Q: The target is a DUF1320 domain-containing protein from Thermodesulfobacteriota. Its sequence is: MTYCIVNGLSDYVLQAYLDKLEELNPGILQKHVDGVSAEIDDVLRSRYQLPLQSIPETLSRICTVMAAFRAVGSLTSLMQSEGGSSNEWLPLQTMHKQSLKDLADIRDGKIDLGLEELGEVNVEADSTLISSPVRIFDDDTWSKF

The starting design, a 78-residue minibinder, is: NSSDEEAAELARQLMELMEAMAREVVENGASPRKTQMFFNHAQGHRDYMISQGMEEAAERFARESLELFRRLLRERNQ

Predicted complex (target, then binder):
């Protein structure tokens, strides 16, 4: 499932910059969107039934910010061989760090997407044994990335 | 030498991109948000050029980016 669209990246990166990236490497923006969407799927897989029935704006924003961040970082590599820049636009870098934290909080159940979660079924059969979903990743595991 | 030629070519390519971005911002009303995005890109490219040892070219690039944006604003207001 794709959580954002390429056209949304212009909220965070000027369209002329995005156009230059596509000129140098056709399809690169969609590749970033797809890669980020796969990472979001991996984060959600232990807590939600995939594919989601709808995409909350929180996930769309996270996907858009992360894809825009990767897009900004790729131009200097495309214009030069090795030694690409790590000089990301500071406001986008800050939003990217927040998006990573938001994903970890979603995985850990600290942010509620308002969607049906795995393990929320069949409570009427044995209500005394209802247990919370098991957290598979914690903040320490996610922060290592 | 060849590293000076590489620096000049990179600066030229980045300046062409800066002009396209500045025109985009100015022609669409030069909102504070989009204007900030333009200058953030200029700063990012300047910082990249500095990291590659191109300090003089980076300072010229940053000055030329500002002058370009101001010129386009003046032309819009005519």

Where do they meet?

A: The binder's first two helices face the target's S10 to K20 stretch, where V13 and L14 form a loop between helical segments. Nearby lie the target's helical V72, L75, T76 and M79, and a loop carrying W89. All structures and outcomes here are model predictions, untested by experiment.

Q: Does the E24A/F38W mutant outperform the starting design at binding?

A: No, it is predicted to underperform badly, with no reliable binding mode. Binder E24, on helix 1, lies against target L14 and Q15 and hydrogen-bonds to the backbone of Q15 and A16, which alanine's side chain cannot do. Binder F38, on helix 2, only grazes target L14, though a bulkier tryptophan could also contribute.

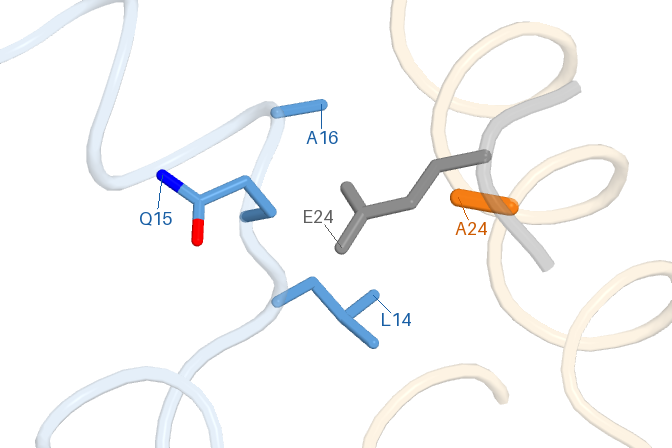
E24A near target L14, Q15 and A16, with the old side chain gray, the new one orange and target residues blue. Throughout, dashed lines are the polar contacts of just the one model drawn; some don't hold up in repeat predictions, and the text doesn't count them.

Q: If we swap in E24F/D47M, does the binder hold the target any differently?

A: Yes, it is predicted to lose much of its hold, again without a dependable placement. Phenylalanine offers bulk but cannot replace binder E24's hydrogen bonds. Binder D47, on helix 2, has no stable contact to lose, so position 24 is the likelier cause.

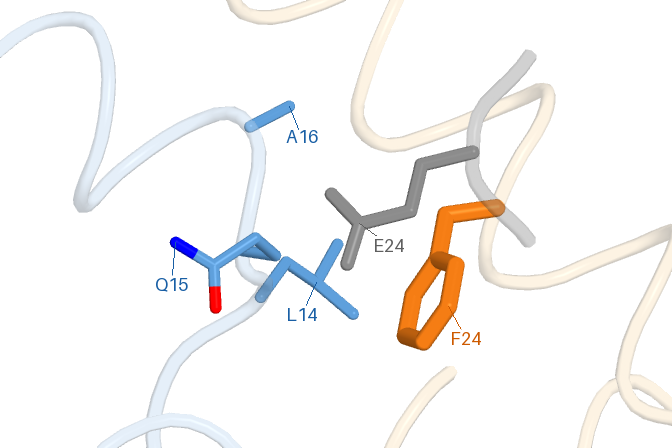
E24F near target L14, Q15 and A16.

Q: Would R33L/D47E be considered an affinity-maturing change?

A: No, predicted affinity erodes sharply. Binder R33, on helix 2, hydrogen-bonds to the backbone of target D11, whereas leucine makes no lasting contact. Binder M37 and N40 also lose target W89. Neither acid at binder position 47 engages the target, which points toward the missing arginine.

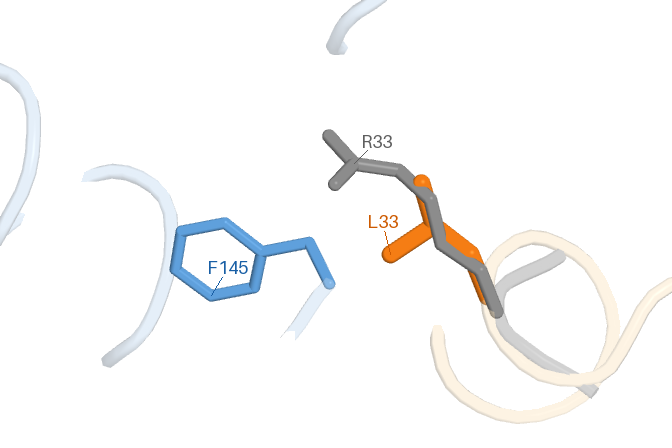
R33L with target F145, the old binder superimposed on the new pose.

Q: Could L14I/V25Q give the binder a tighter hold?

A: No, a far looser hold is predicted, and the placement is uncertain. Both positions are on helix 1. Binder V25 rests against target L14, a hydrophobic pairing that polar glutamine may spoil. Binder L14 has no consistent target contact here, but beta-branched isoleucine could disturb its helix.

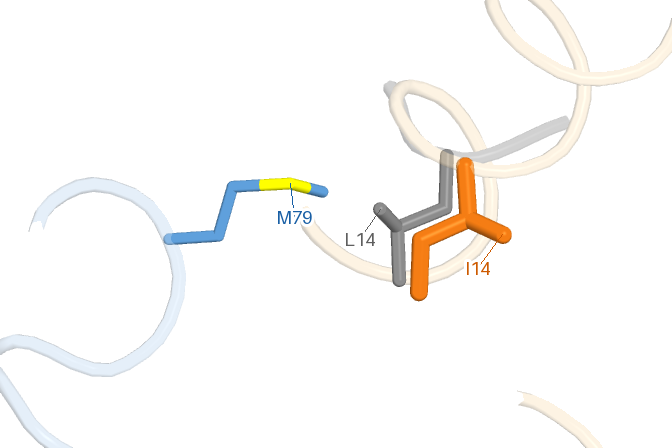
L14I near target M79.

Q: Does L14V/E24L outperform the running best, still the starting design?

A: No, it underperforms by a wide margin in the predictions, which yield no trustworthy complex. Leucine roughly matches binder E24 in size but lacks its hydrogen-bonding carboxylate, suggesting that filling the space is insufficient. Valine at binder position 14, a poorer helix former than leucine, may add to the damage.

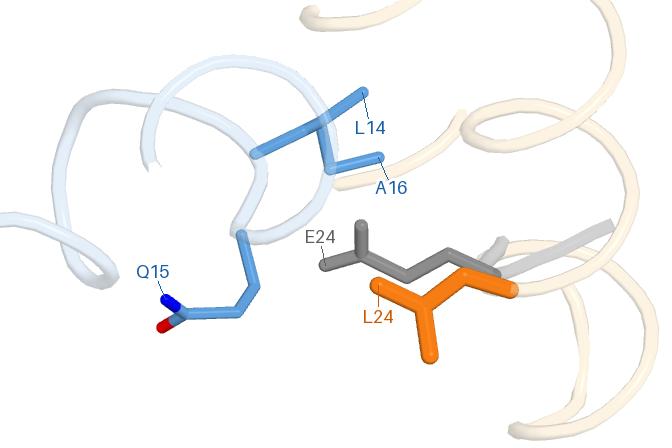
E24L near target L14, Q15 and A16, the mutant superimposed on the earlier design's pose.

Q: With N40V/H41V, does the hold change?

A: Yes, the modelled hold weakens. On helix 2, binder N40 meets target W89 and P91, and binder H41 meets target L14 and Y17. The valines keep only W89 and Y17, respectively, and the binder shifts. They probably lack the reach to span these surfaces.

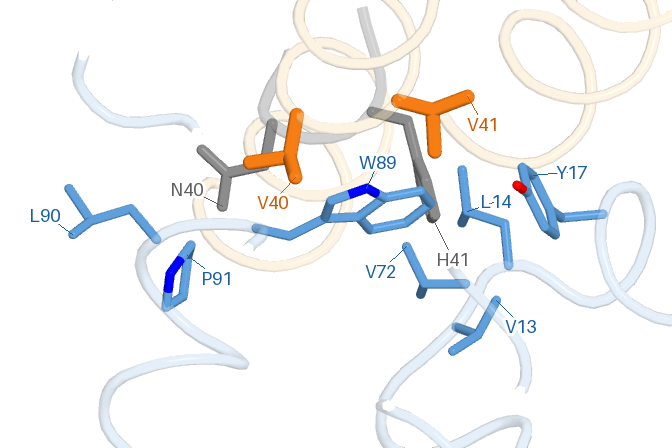
N40V/H41V among target V13, L14, Y17, W89 and P91.

Q: Would H45L/D47S mature affinity?

A: Yes, predicted affinity improves, and this becomes the running best. Binder H45, on helix 2, brushes target Y17 and L75; leucine does likewise and also skims target N87. Binder S47, like the aspartate, has no regular partner.

The clearer changes are elsewhere. Binder L10 gains target M79, and binder H41 gains target V13 and a hydrogen bond to the backbone of target L14, while binder K34 loses that leucine. A hydrophobic residue near Y17 and L75, or one less negative charge, may seat the binder better.

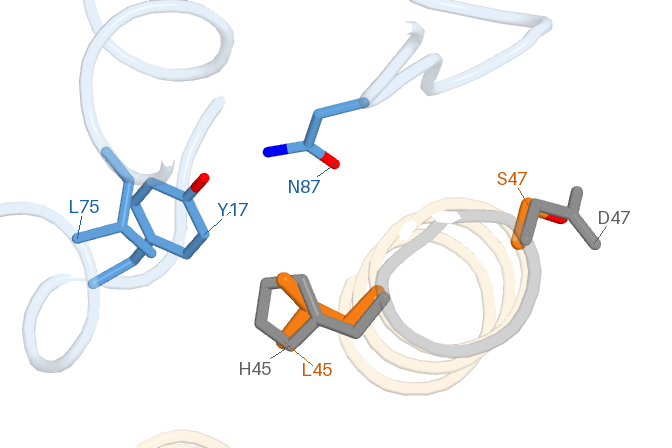
H45L/D47S with target Y17, L75 and N87.

Q: On that new background, could E24D/Y48R tighten the hold?

A: No, the computed hold is much looser. Aspartate keeps binder E24's charge but is one carbon shorter, and its contacts with the target fall away. On helix 2, binder Y48 leans on target T76 and hydrogen-bonds to target Q80; arginine keeps only T76. Either loss could matter.

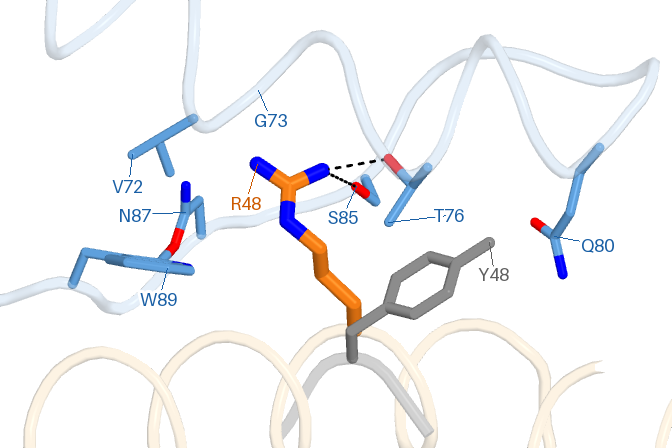
Y48R among target V72, T76, Q80, S85 and W89.

Q: Does L17F/A20E outperform the running best?

A: No, it is predicted to underperform. On helix 1, binder L17 sits against target Y17 and K20, and phenylalanine adds target L75. But the binder shifts: its L10 and Q13 lose target M79 and its M37 loses target V13, although its K34 regains target L14. The larger ring may displace the helix. Glutamate at binder position 20, like alanine, only skims target A16.

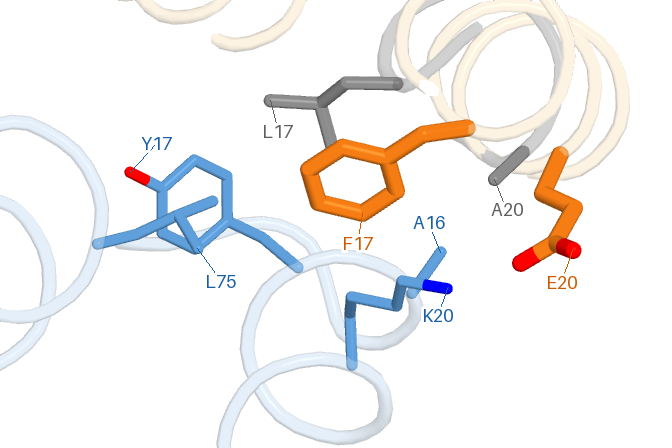
L17F/A20E with target A16, Y17, K20 and L75.

Q: If we swap in L10I/S51T, is the hold any different?

A: Not really; it is predicted to be about the same. Isoleucine keeps binder L10's contact with target M79 but drops target Q80. Threonine loses the hydrogen bond from binder S51, on helix 2, to target S85, while binder Q13 gains one to target K20. These changes may be minor or may cancel.

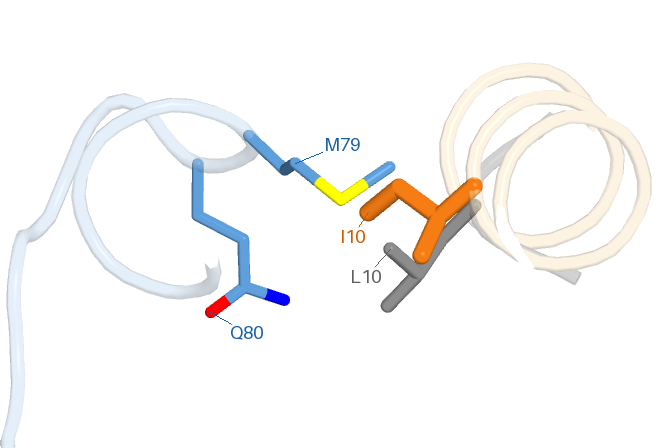
L10I near target M79 and Q80.

Q: Is L14M/L45T an affinity-maturing change?

A: No, predicted affinity erodes. Binder L14 touches target M79 in the running best, and methionine does too. Threonine, however, gives up binder L45's light contacts. The binder shifts, its K34 returns to target L14, and the contacts its L10 and H41 gained with H45L/D47S disappear. That hints that L45 helps position the binder.

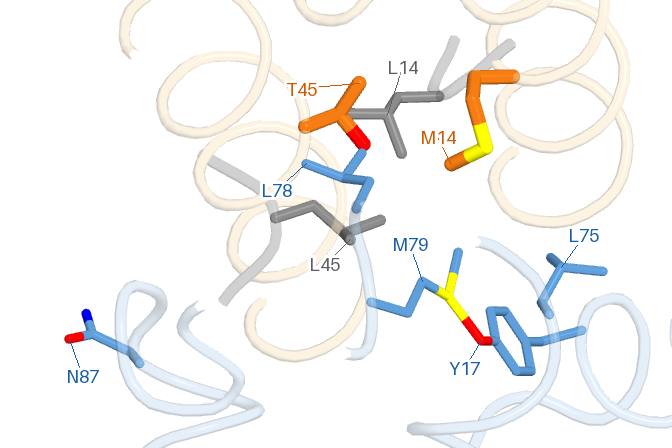
L14M/L45T with target Y17, L75, L78, M79 and N87.

Q: Could L14Q/Y48M give a tighter hold?

A: No, a far looser one is expected. Methionine loses binder Y48's hold on target T76 and Q80. Glutamine at binder position 14 still reaches target M79, but binder L10 and Q13 no longer do, and binder N40 loses target P91. Removing the ring and putting a polar group beside M79 are both plausible costs.

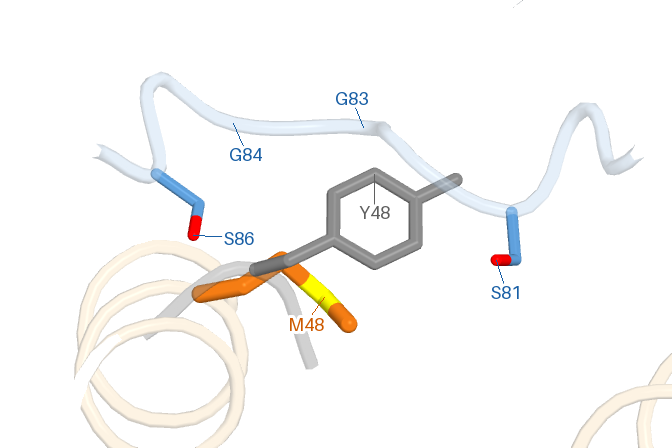
Y48M with target S81, G83, G84 and S86, the old binder superimposed on the new pose.

Q: Does L10Y/N40H outperform the running best?

A: No, they perform alike in the predictions. Tyrosine at binder position 10 keeps target M79 but not Q80, and histidine at 40 keeps target P91 but not W89. Binder L45 settles more firmly against target Y17. Both substituted positions appear to allow some variety.

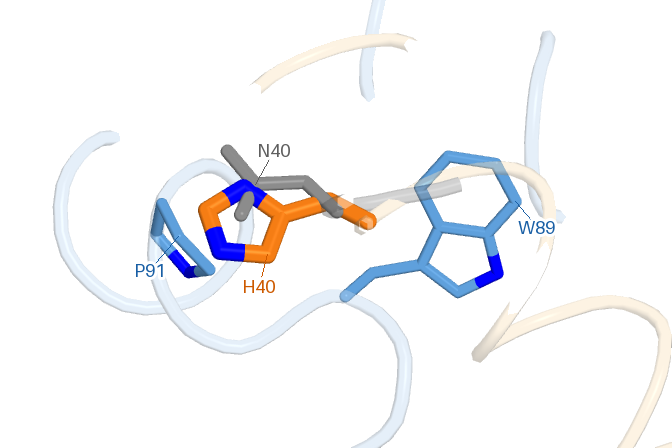
N40H near target W89 and P91.

Q: Does A20V/F38Y alter the hold?

A: Not really; the modelled hold is much as before. Valine turns binder A20's glancing touch on target A16 into a fuller contact, while tyrosine, like binder F38, only brushes target L14. Binder L10 loses target M79, which may offset any gain.

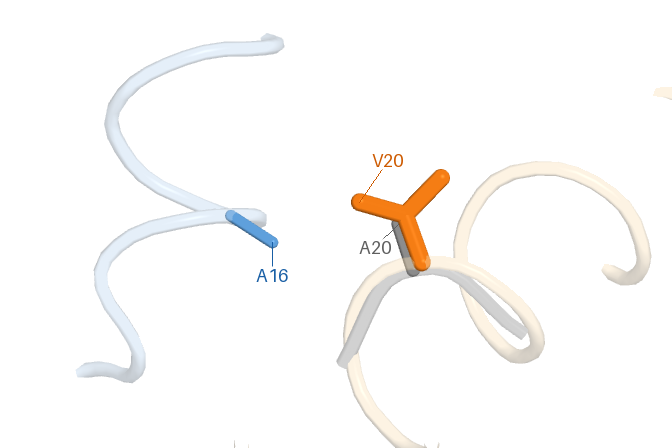
A20V near target A16.

Q: Would E24I/M37D mature affinity?

A: No, predicted affinity falls steeply, and no convincing complex forms. Isoleucine cannot make binder E24's hydrogen bonds. Binder M37, on helix 2, nestles against target Y12, V13 and L14, where a short, charged aspartate would probably be costly to bury. Either substitution might account for the result.

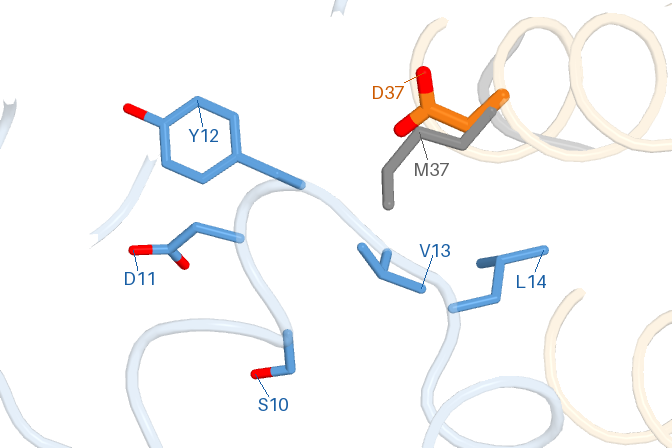
M37D with target S10, D11, Y12, V13 and L14, the mutant superimposed on the earlier design's pose.

Q: Could L17M/Q52N tighten the hold?

A: No, the predicted hold is looser. Methionine keeps binder L17's contacts with target Y17 and K20 and adds target L75. On helix 2, asparagine trades binder Q52's faint contacts with target Q80 and S85 for faint ones with E82 and G83. The contacts do not explain the decline.

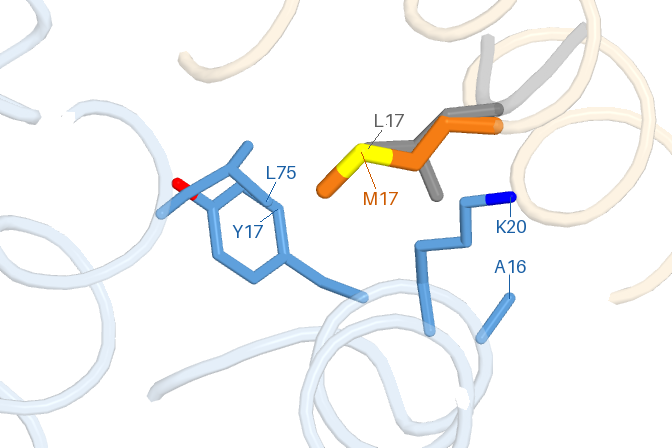
L17M with target A16, Y17, K20 and L75.

Q: Does G44F/Y48H outperform the running best?

A: Yes, it is predicted to outperform it and takes its place. Binder G44, on helix 2, has no side chain and only skirts target N87, E88 and W89. Phenylalanine reaches target V72, T76 and W89, apparently filling a largely hydrophobic gap. Histidine at binder position 48 keeps target T76 and hydrogen-bonds to target S81 instead of Q80. The new ring at 44 is an appealing explanation, but neither substitution appears alone.

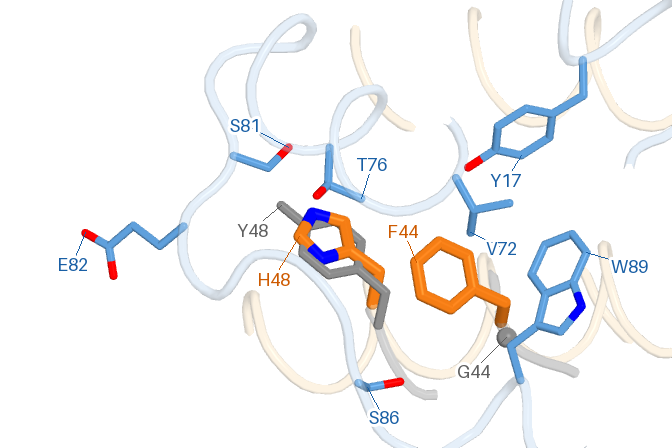
G44F/Y48H among target Y17, V72, T76, S81 and W89.

Q: Which design is best overall?

A: The one carrying G44F/H45L/D47S/Y48H, all on helix 2. It is predicted to bind far better than the start, with a confidently modelled interface. Its sequence is: NSSDEEAAELARQLMELMEAMAREVVENGASPRKTQMFFNHAQFLRSHMISQGMEEAAERFARESLELFRRLLRERNQ

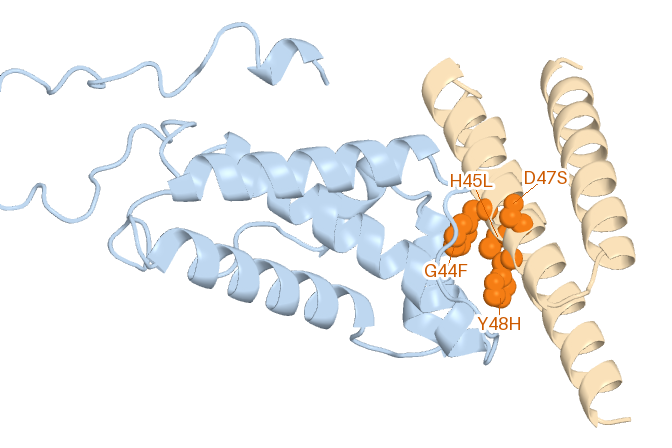
The whole final complex, target in pale blue and binder in pale orange, with side chains that differ from the start as orange spheres.

Q: What does this target want from a binder?

A: The predictions favor polar anchors to its exposed backbone: binder E24 for target Q15 and A16, and binder R33, K34 and H41 for target D11, S10 and L14, respectively. Around these, they favor hydrophobic side chains, with binder L17, M21, V25 and M37 covering the target's Y12 to K20 stretch, and binder L10 and L14 beside target M79.

Further along helix 2, they favor an aromatic residue at 44 against target V72, T76 and W89, leucine at 45, serine at 47, and a hydrogen-bonding ring at 48. Binder positions 10, 20 and 51 appear more forgiving.

They disfavor shortening E24 or making it hydrophobic, removing R33, placing polar or charged groups at 25 or 37, shrinking H41, enlarging L17, and losing the ring at 48. Because the substitutions all come in pairs, each single-position preference remains an inference.